The target is small ribosomal subunit protein uS11.

Target sequence: MVKKVKKEKKYVAVGNAYVTTSFNNTKITITDTNGNVIAWCSSGINKFKGAKKSTPFAAQTNAEIACKKARDFGLKNIIYLYIKGPGAGKESAARVISQYFKVQYIKEITPVPHNGCRPRKKRRV

Starting nanobody, numbered sequentially along the chain: EVQLVESGGGLVQAGESLRLSCAASGSTSDIYQMGWYRQPPGKQREGVAAIFSSGRTVYAESVKGRFAISKANAKNTVYLQMNSLRPEDTAVYYCKVITRRGDYWGQGTQVTVSS

The predicted pose of the binder on its target:
Amino acid sequence: MVKKVKKEKKYVAVGNAYVTTSFNNTKITITDTNGNVIAWCSSGINKFKGAKKSTPFAAQTNAEIACKKARDFGLKNIIYLYIKGPGAGKESAARVISQYFKVQYIKEITPVPHNGCRPRKKRRV
Amino acid sequence: EVQLVESGGGLVQAGESLRLSCAASGSTSDIYQMGWYRQPPGKQREGVAAIFSSGRTVYAESVKGRFAISKANAKNTVYLQMNSLRPEDTAVYYCKVITRRGDYWGQGTQVTVSS
Repeated sequence: MVKKVKKEKKYVAVGNAYVTTSFNNTKITITDTNGNVIAWCSSGINKFKGAKKSTPFAAQTNAEIACKKARDFGLKNIIYLYIKGPGAGKESAARVISQYFKVQYIKEITPVPHNGCRPRKKRRV
Repeated sequence: EVQLVESGGGLVQAGESLRLSCAASGSTSDIYQMGWYRQPPGKQREGVAAIFSSGRTVYAESVKGRFAISKANAKNTVYLQMNSLRPEDTAVYYCKVITRRGDYWGQGTQVTVSS
């Protein structure tokens, strides 16, 4: 049916955010309330192989970029901000997200099987 | 399309200062971030400083207090003031601009700090 498109930009006023850290990466994902991703950023996007793990610099920059992209979609409120994983910088990323949006709840997710692990597509773009 | 032109690199002695400039031209209306990365000899490229459309800045720990990033919005130019330079700051410094349409890199400018 429809796919690529020149379709009018959709606005999403309310959504959820996810900060996922590991020893080698910090990923920020922002979705609408149905789980559709509207913006994301991770260390791999820097085109640097082996960027030094989840440093505070990487966490802060990824969060800023993802938040700005989400603001362009009209986002104003985050109902849930989920934080998962070890790694440094997750608090810094959460603080950035809270500077851009009204965040209602912050929840740290323990490493329990969380289905919803979305495949990081090979780009659709 | 965004084109980036870096300048300001060179050879200096430890303790001295340099100021890098990066001018962006082309389709610059949707810039999310302007920043500087560096690649020391034999090492991976690493982030140095970034300034966002909000005006907020972020620095790598190794340069905090010594480097300052700023921008001139009317010129779409980002600057990196590098003070108290050390030999370990020796690297090729790259300007990076992130827009809604994509990421763009400059060609790099060499900074060499001798003791």

Everything said here about structure and binding comes from computed predictions rather than measurements.

We begin with the starting design as our reference, and with aspartate in place of Tyr32. This CDR1 tyrosine lies against the target's Lys68 and Lys69 and hydrogen-bonds to its Asp72. Predicted binding goes down, and the reference stands. The variant has no reliable pose. An acid might seem to suit the lysines, but it gives up the ring's broad surface and probably repels Asp72.

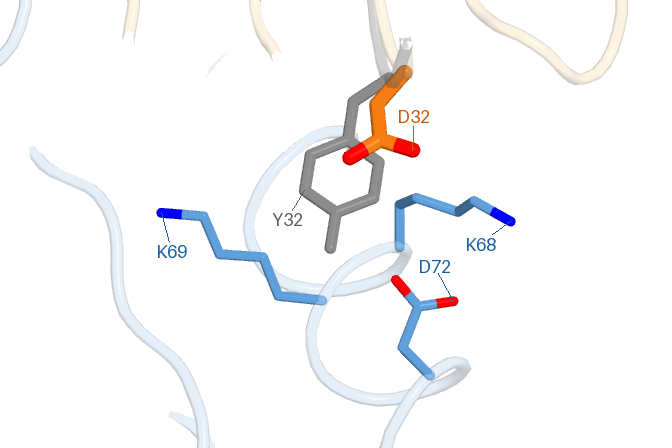
Aspartate in place of Tyr32, overlaid on the reference pose near the target's Lys68, Lys69 and Asp72, with the old side chain gray, the new one orange and target residues blue. Each close-up shows one of several predicted models, with close polar atoms joined by dashes; the description keeps to bonds found in a majority of the models.

Next is asparagine in place of Ala50, a CDR2 residue that only grazes the target's Phe57 and Thr61. This edit is expected to raise affinity greatly, and the variant becomes the reference. Asn50 hydrogen-bonds to Thr61. Elsewhere, the binder's Tyr32 reaches Ile65, Ser54 hydrogen-bonds to Glu64 and Arg56 settles against Gln99, while Val58 loses touch with Thr61. The amide seems to give the threonine hydroxyl a partner and help seat the loop.

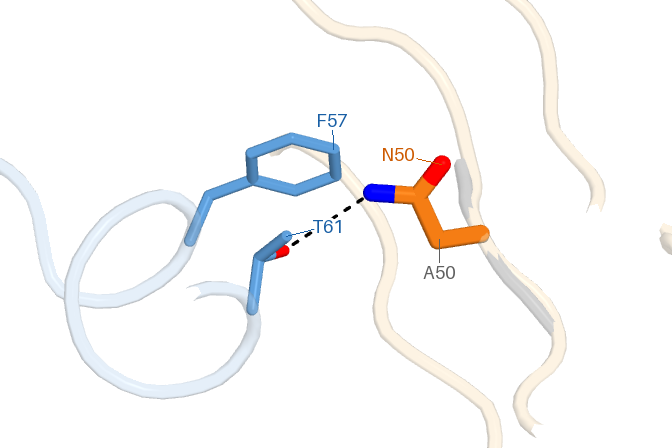
Asparagine in place of Ala50, with the target's Phe57 and Thr61.

Now take leucine in place of Tyr32 together with serine in place of Asn50. The tyrosine touches the target's Ile65, Lys68, Lys69 and Asp72, and the asparagine bonds to Thr61. The predicted effect on affinity is strongly detrimental, with no dependable pose. Leucine cannot hydrogen-bond to Asp72, and serine may be too short to reach Thr61, though we cannot divide the blame.

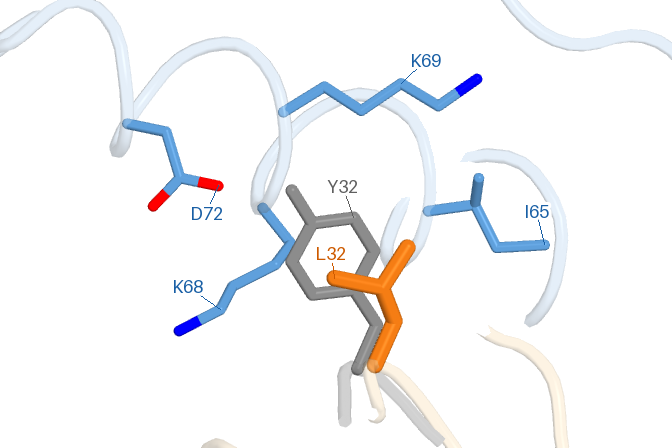
Leucine in place of Tyr32, with the target's Ile65, Lys68, Lys69 and Asp72.

Within CDR2, we try glycine in place of Ser53 and serine in place of Arg56. Ser53 just brushes the target's Lys68, while Arg56 lies along Glu64 and Gln99, making a salt bridge to the first and a hydrogen bond to the second. This pair is a probable impairment, and a large one. No convincing complex emerges. Serine lacks arginine's reach and charge, and glycine may also loosen the loop.

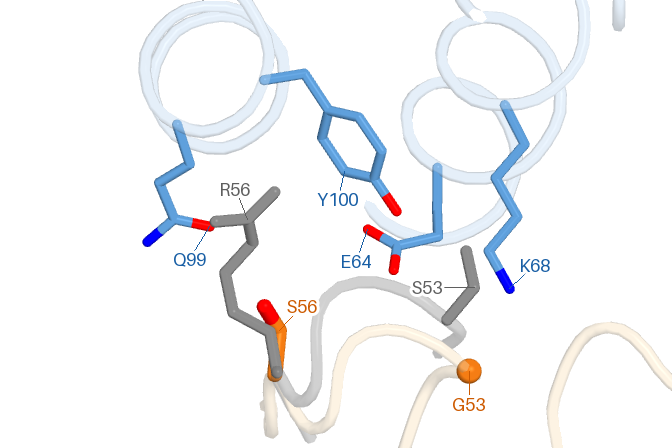
Serine in place of Arg56 and glycine in place of Ser53, with the target's Glu64, Lys68, Gln99 and Tyr100.

Another CDR2 variant has alanine in place of Ser53 and phenylalanine in place of Tyr59. The old residues make only glancing contact, with the target's Lys68 and Phe57 respectively. These edits shift predicted binding favorably, and both enter the reference. Ala53 now rests against Lys68, while the binder's Phe59 remains peripheral. A methyl group may suit the lysine's hydrocarbon stem, although neither edit is tested alone.

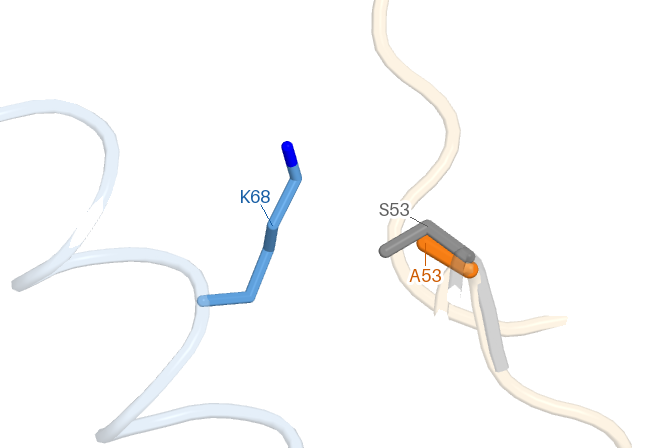
Alanine in place of Ser53, with the target's Lys68.

Consider methionine in place of Val58, a CDR2 residue that sits against the target's Phe57 and Gln60. The variant probably binds much worse, and we keep the reference. Its position on the target is uncertain. Methionine is still hydrophobic, so its extra length is the likely trouble.

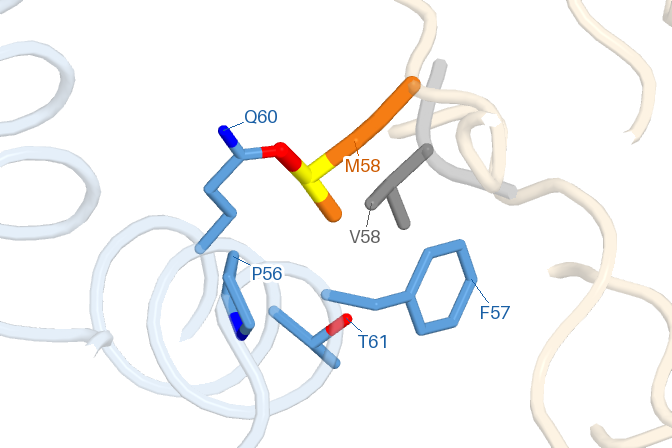
Methionine in place of Val58, with the target's Pro56, Phe57, Gln60 and Thr61.

At the same site, facing the target's Phe57 and Gln60, comes arginine in place of Val58. Predicted binding drops sharply, with no trustworthy pose. Arginine is both long and charged, and the two results suggest there is little spare room here.

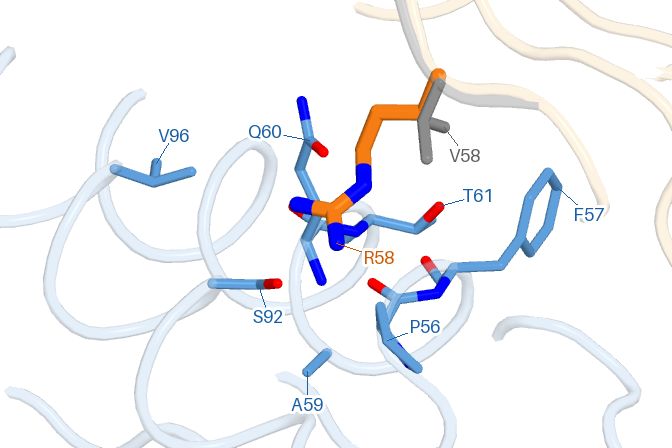
Arginine in place of Val58, overlaid on the reference pose near target residues including Phe57, Gln60 and Thr61.

We return to aspartate in place of Tyr32, now in the current reference, where the tyrosine contacts the target's Lys68, Lys69 and Asp72. The edit is expected to lower affinity severely. Once more no reliable pose appears, so the changes in CDR2 apparently cannot make up for trading the ring for an acid.

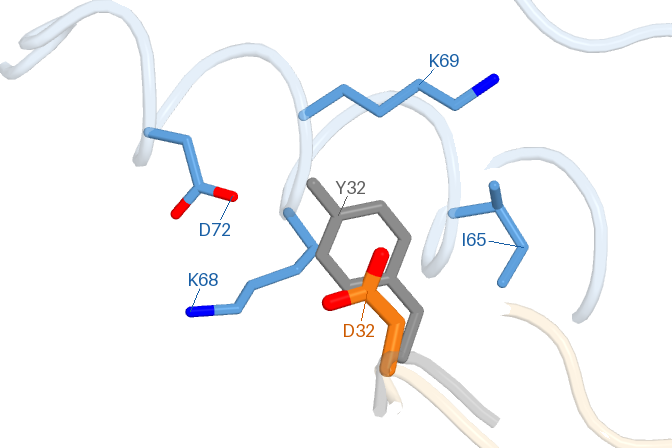
Aspartate in place of Tyr32, overlaid on the reference pose near the target's Ile65, Lys68, Lys69 and Asp72.

Then comes asparagine in place of Ser54, whose hydroxyl bonds from CDR2 to the target's Glu64. The computed effect on affinity is highly detrimental. Asn54 hydrogen-bonds to the target's Tyr100 instead, and the binder's Ala53 loses its contact with Lys68. The larger side chain probably nudges the loop out of position, and the new bond does not seem to repay the loss.

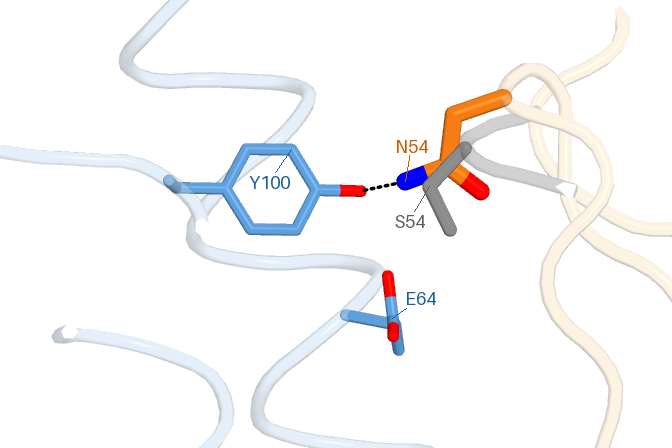
Asparagine in place of Ser54, with the target's Glu64 and Tyr100.

Now we pair histidine in place of Tyr32 with valine in place of Asn50. The tyrosine meets the target's Lys68, Lys69 and Asp72, and the asparagine bonds to Thr61. A major impairment is probable, and no pose can be assigned with confidence. Histidine keeps a ring but may fall short of Asp72, while valine's side chain cannot hydrogen-bond at all. Either could be responsible.

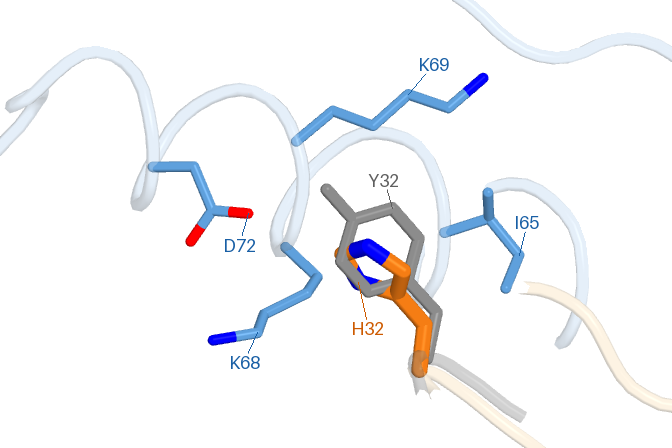
Histidine in place of Tyr32, overlaid on the reference pose near the target's Ile65, Lys68, Lys69 and Asp72.

The next variant has leucine in place of Arg56 and isoleucine in place of Val58. The arginine engages the target's Glu64 and Gln99, and the valine touches Phe57 and Gln60. Together the edits shift predicted binding very unfavorably, leaving no credible pose. Leucine cannot form the salt bridge, and even isoleucine's extra carbon may crowd position 58.

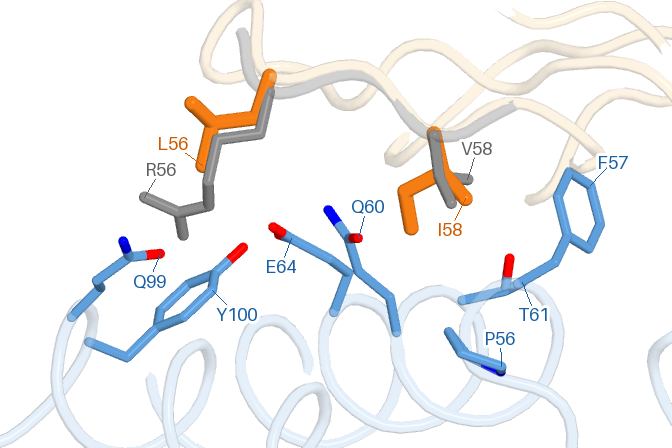
Isoleucine in place of Val58 and leucine in place of Arg56, overlaid on the reference pose near target residues including Phe57, Gln60, Glu64 and Gln99.

Staying in CDR2, take histidine in place of Phe52 and aspartate in place of Phe59. Phe52 lies over the target's Thr61 and Glu64, while Phe59 only skims its Phe57. This variant probably binds far worse, and its placement is unresolved. A smaller, more polar ring may cover the helix poorly, though the new acid could also be at fault.

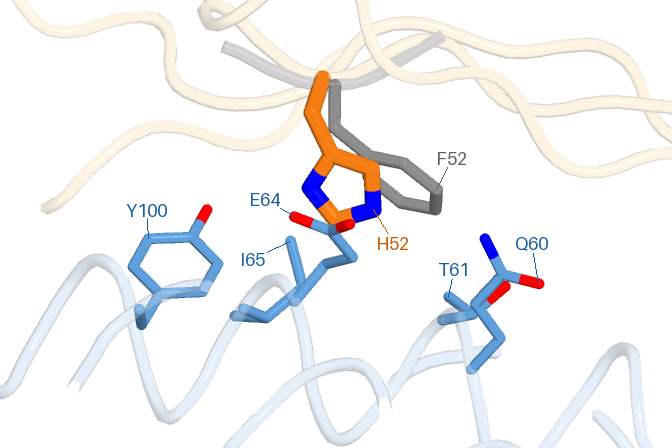
Histidine in place of Phe52, overlaid on the reference pose near target residues including Gln60, Thr61 and Glu64.

We move to glutamine in place of Tyr32 and leucine in place of Ile98. Tyr32 contacts the target's Lys68, Lys69 and Asp72, and Ile98, in CDR3, leans on its Ile65. Predicted binding falls steeply, again without a dependable pose. Glutamine can hydrogen-bond but offers the lysines no flat ring, and leucine's different branching may add to the cost.

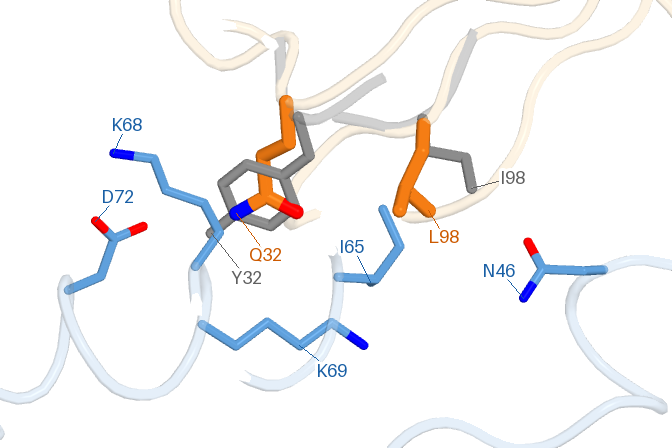
Glutamine in place of Tyr32 and leucine in place of Ile98, overlaid on the reference pose near target residues including Ile65, Lys68, Lys69 and Asp72.

Now comes alanine in place of Val58 with threonine in place of Ile98. The valine touches the target's Phe57 and Gln60, and the isoleucine touches Ile65. The pair is expected to raise affinity, and this variant becomes the reference. Both smaller residues keep those contacts, and the binder's Phe52 now also reaches Gln60. Less bulk may let the surfaces settle together, which fits the earlier results at position 58, but neither edit can take sole credit.

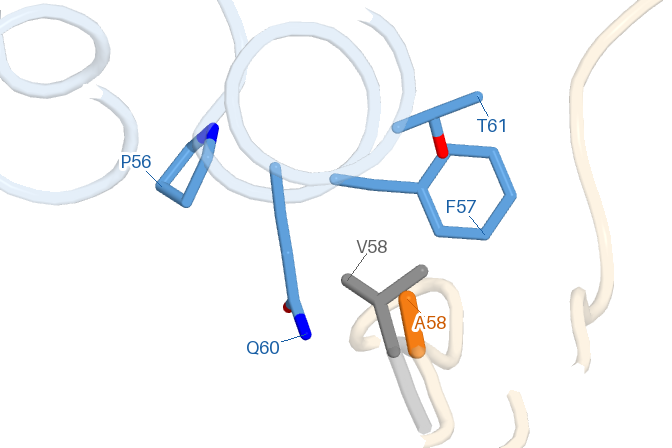
Alanine in place of Val58, with the target's Pro56, Phe57, Gln60 and Thr61.

In that reference we put alanine in place of Asn50 and serine in place of Arg56. The old residues bond to the target's Thr61 and to its Glu64 and Gln99, respectively. The predicted effect on affinity is detrimental, so neither edit is kept. Ala50 rests against Phe57, and Ser56 scarcely reaches Glu64. A pose survives, but the lost hydrogen bonds and salt bridge probably explain the decline.

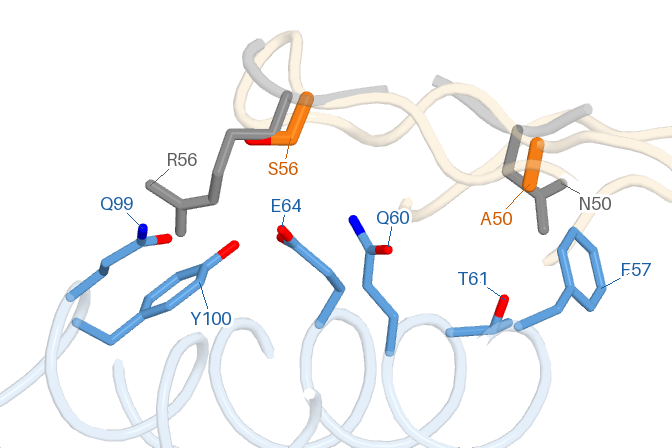
Serine in place of Arg56 and alanine in place of Asn50, with target residues including Phe57, Thr61, Glu64 and Gln99.

Next is aspartate in place of Arg56, the partner of the target's Glu64 and Gln99, as a single edit. This is a probable impairment, and a severe one, with no reliable pose. A short acid facing Glu64 would be expected to turn attraction into repulsion.

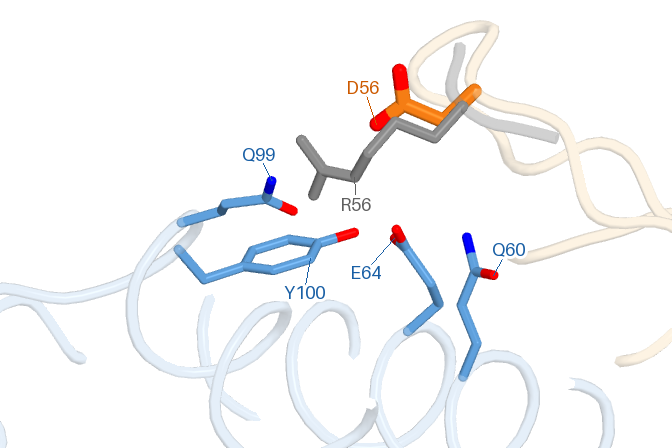
Aspartate in place of Arg56, overlaid on the reference pose near the target's Gln60, Glu64, Gln99 and Tyr100.

We turn to tyrosine in place of Phe52 and isoleucine in place of Thr98. Phe52 covers the target's Gln60, Thr61 and Glu64, and Thr98 touches Ile65. These edits shift predicted binding very unfavorably, and the reference stands. Both new residues keep the old contacts, and Tyr52 adds a hydrogen bond to Thr61. The binder's Arg100 gains a salt bridge to Asp72, while Tyr32 gains Ile65 but loses its bond to Asp72. The binder's Gln33 also parts from Ile65, and Ala58 from Gln60. The added bulk may unsettle the fit, though the contacts alone do not explain so large a drop.

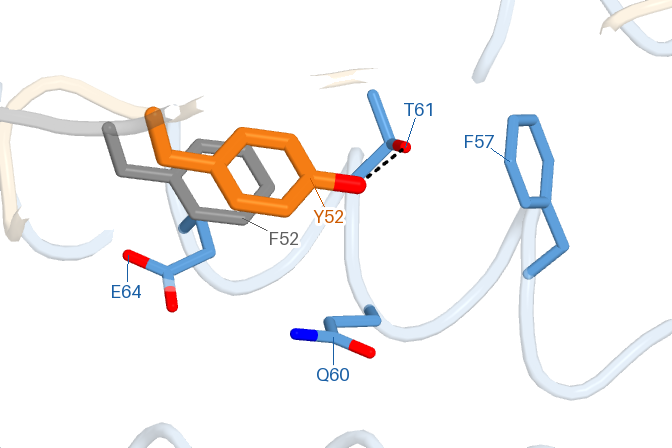
Tyrosine in place of Phe52, with the target's Phe57, Gln60, Thr61 and Glu64.

The best design overall therefore carries Asn50, Ala53, Ala58, Phe59 and Thr98. It is predicted to bind far better than the starting nanobody, with a confidently modelled interface.

Final sequence: EVQLVESGGGLVQAGESLRLSCAASGSTSDIYQMGWYRQPPGKQREGVANIFASGRTAFAESVKGRFAISKANAKNTVYLQMNSLRPEDTAVYYCKVTTRRGDYWGQGTQVTVSS

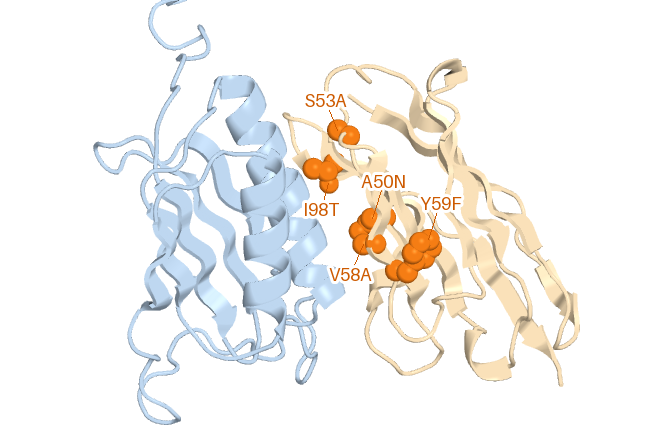
The final complex, with the target pale blue, the binder pale orange and the side chains that differ from the start shown as orange spheres.

So what does this target want? The predictions favor a binder that follows its helical face from Phe57 to Asp72. In CDR1, they favor tyrosine at 32, with its ring against the target's Lys68 and Lys69 and its hydroxyl toward Asp72. In CDR2, they favor asparagine at 50 for Thr61, phenylalanine at 52 over the helix, a small serine at 54 for Glu64, and arginine at 56 for Glu64 and Gln99. Compact side chains appear to suit the binder's positions 53, 58 and 98, against Lys68, Phe57 and Ile65 respectively, although those gains all come from paired edits.

The predictions argue against acids at 32 or 56, long side chains at 58, and extra hydrogen bonds that come at the expense of existing contacts. Like charges also remain close together, with the binder's Asp30 near the target's Asp72 and its Arg100 near the target's Lys9, and whether relieving them would help is untested.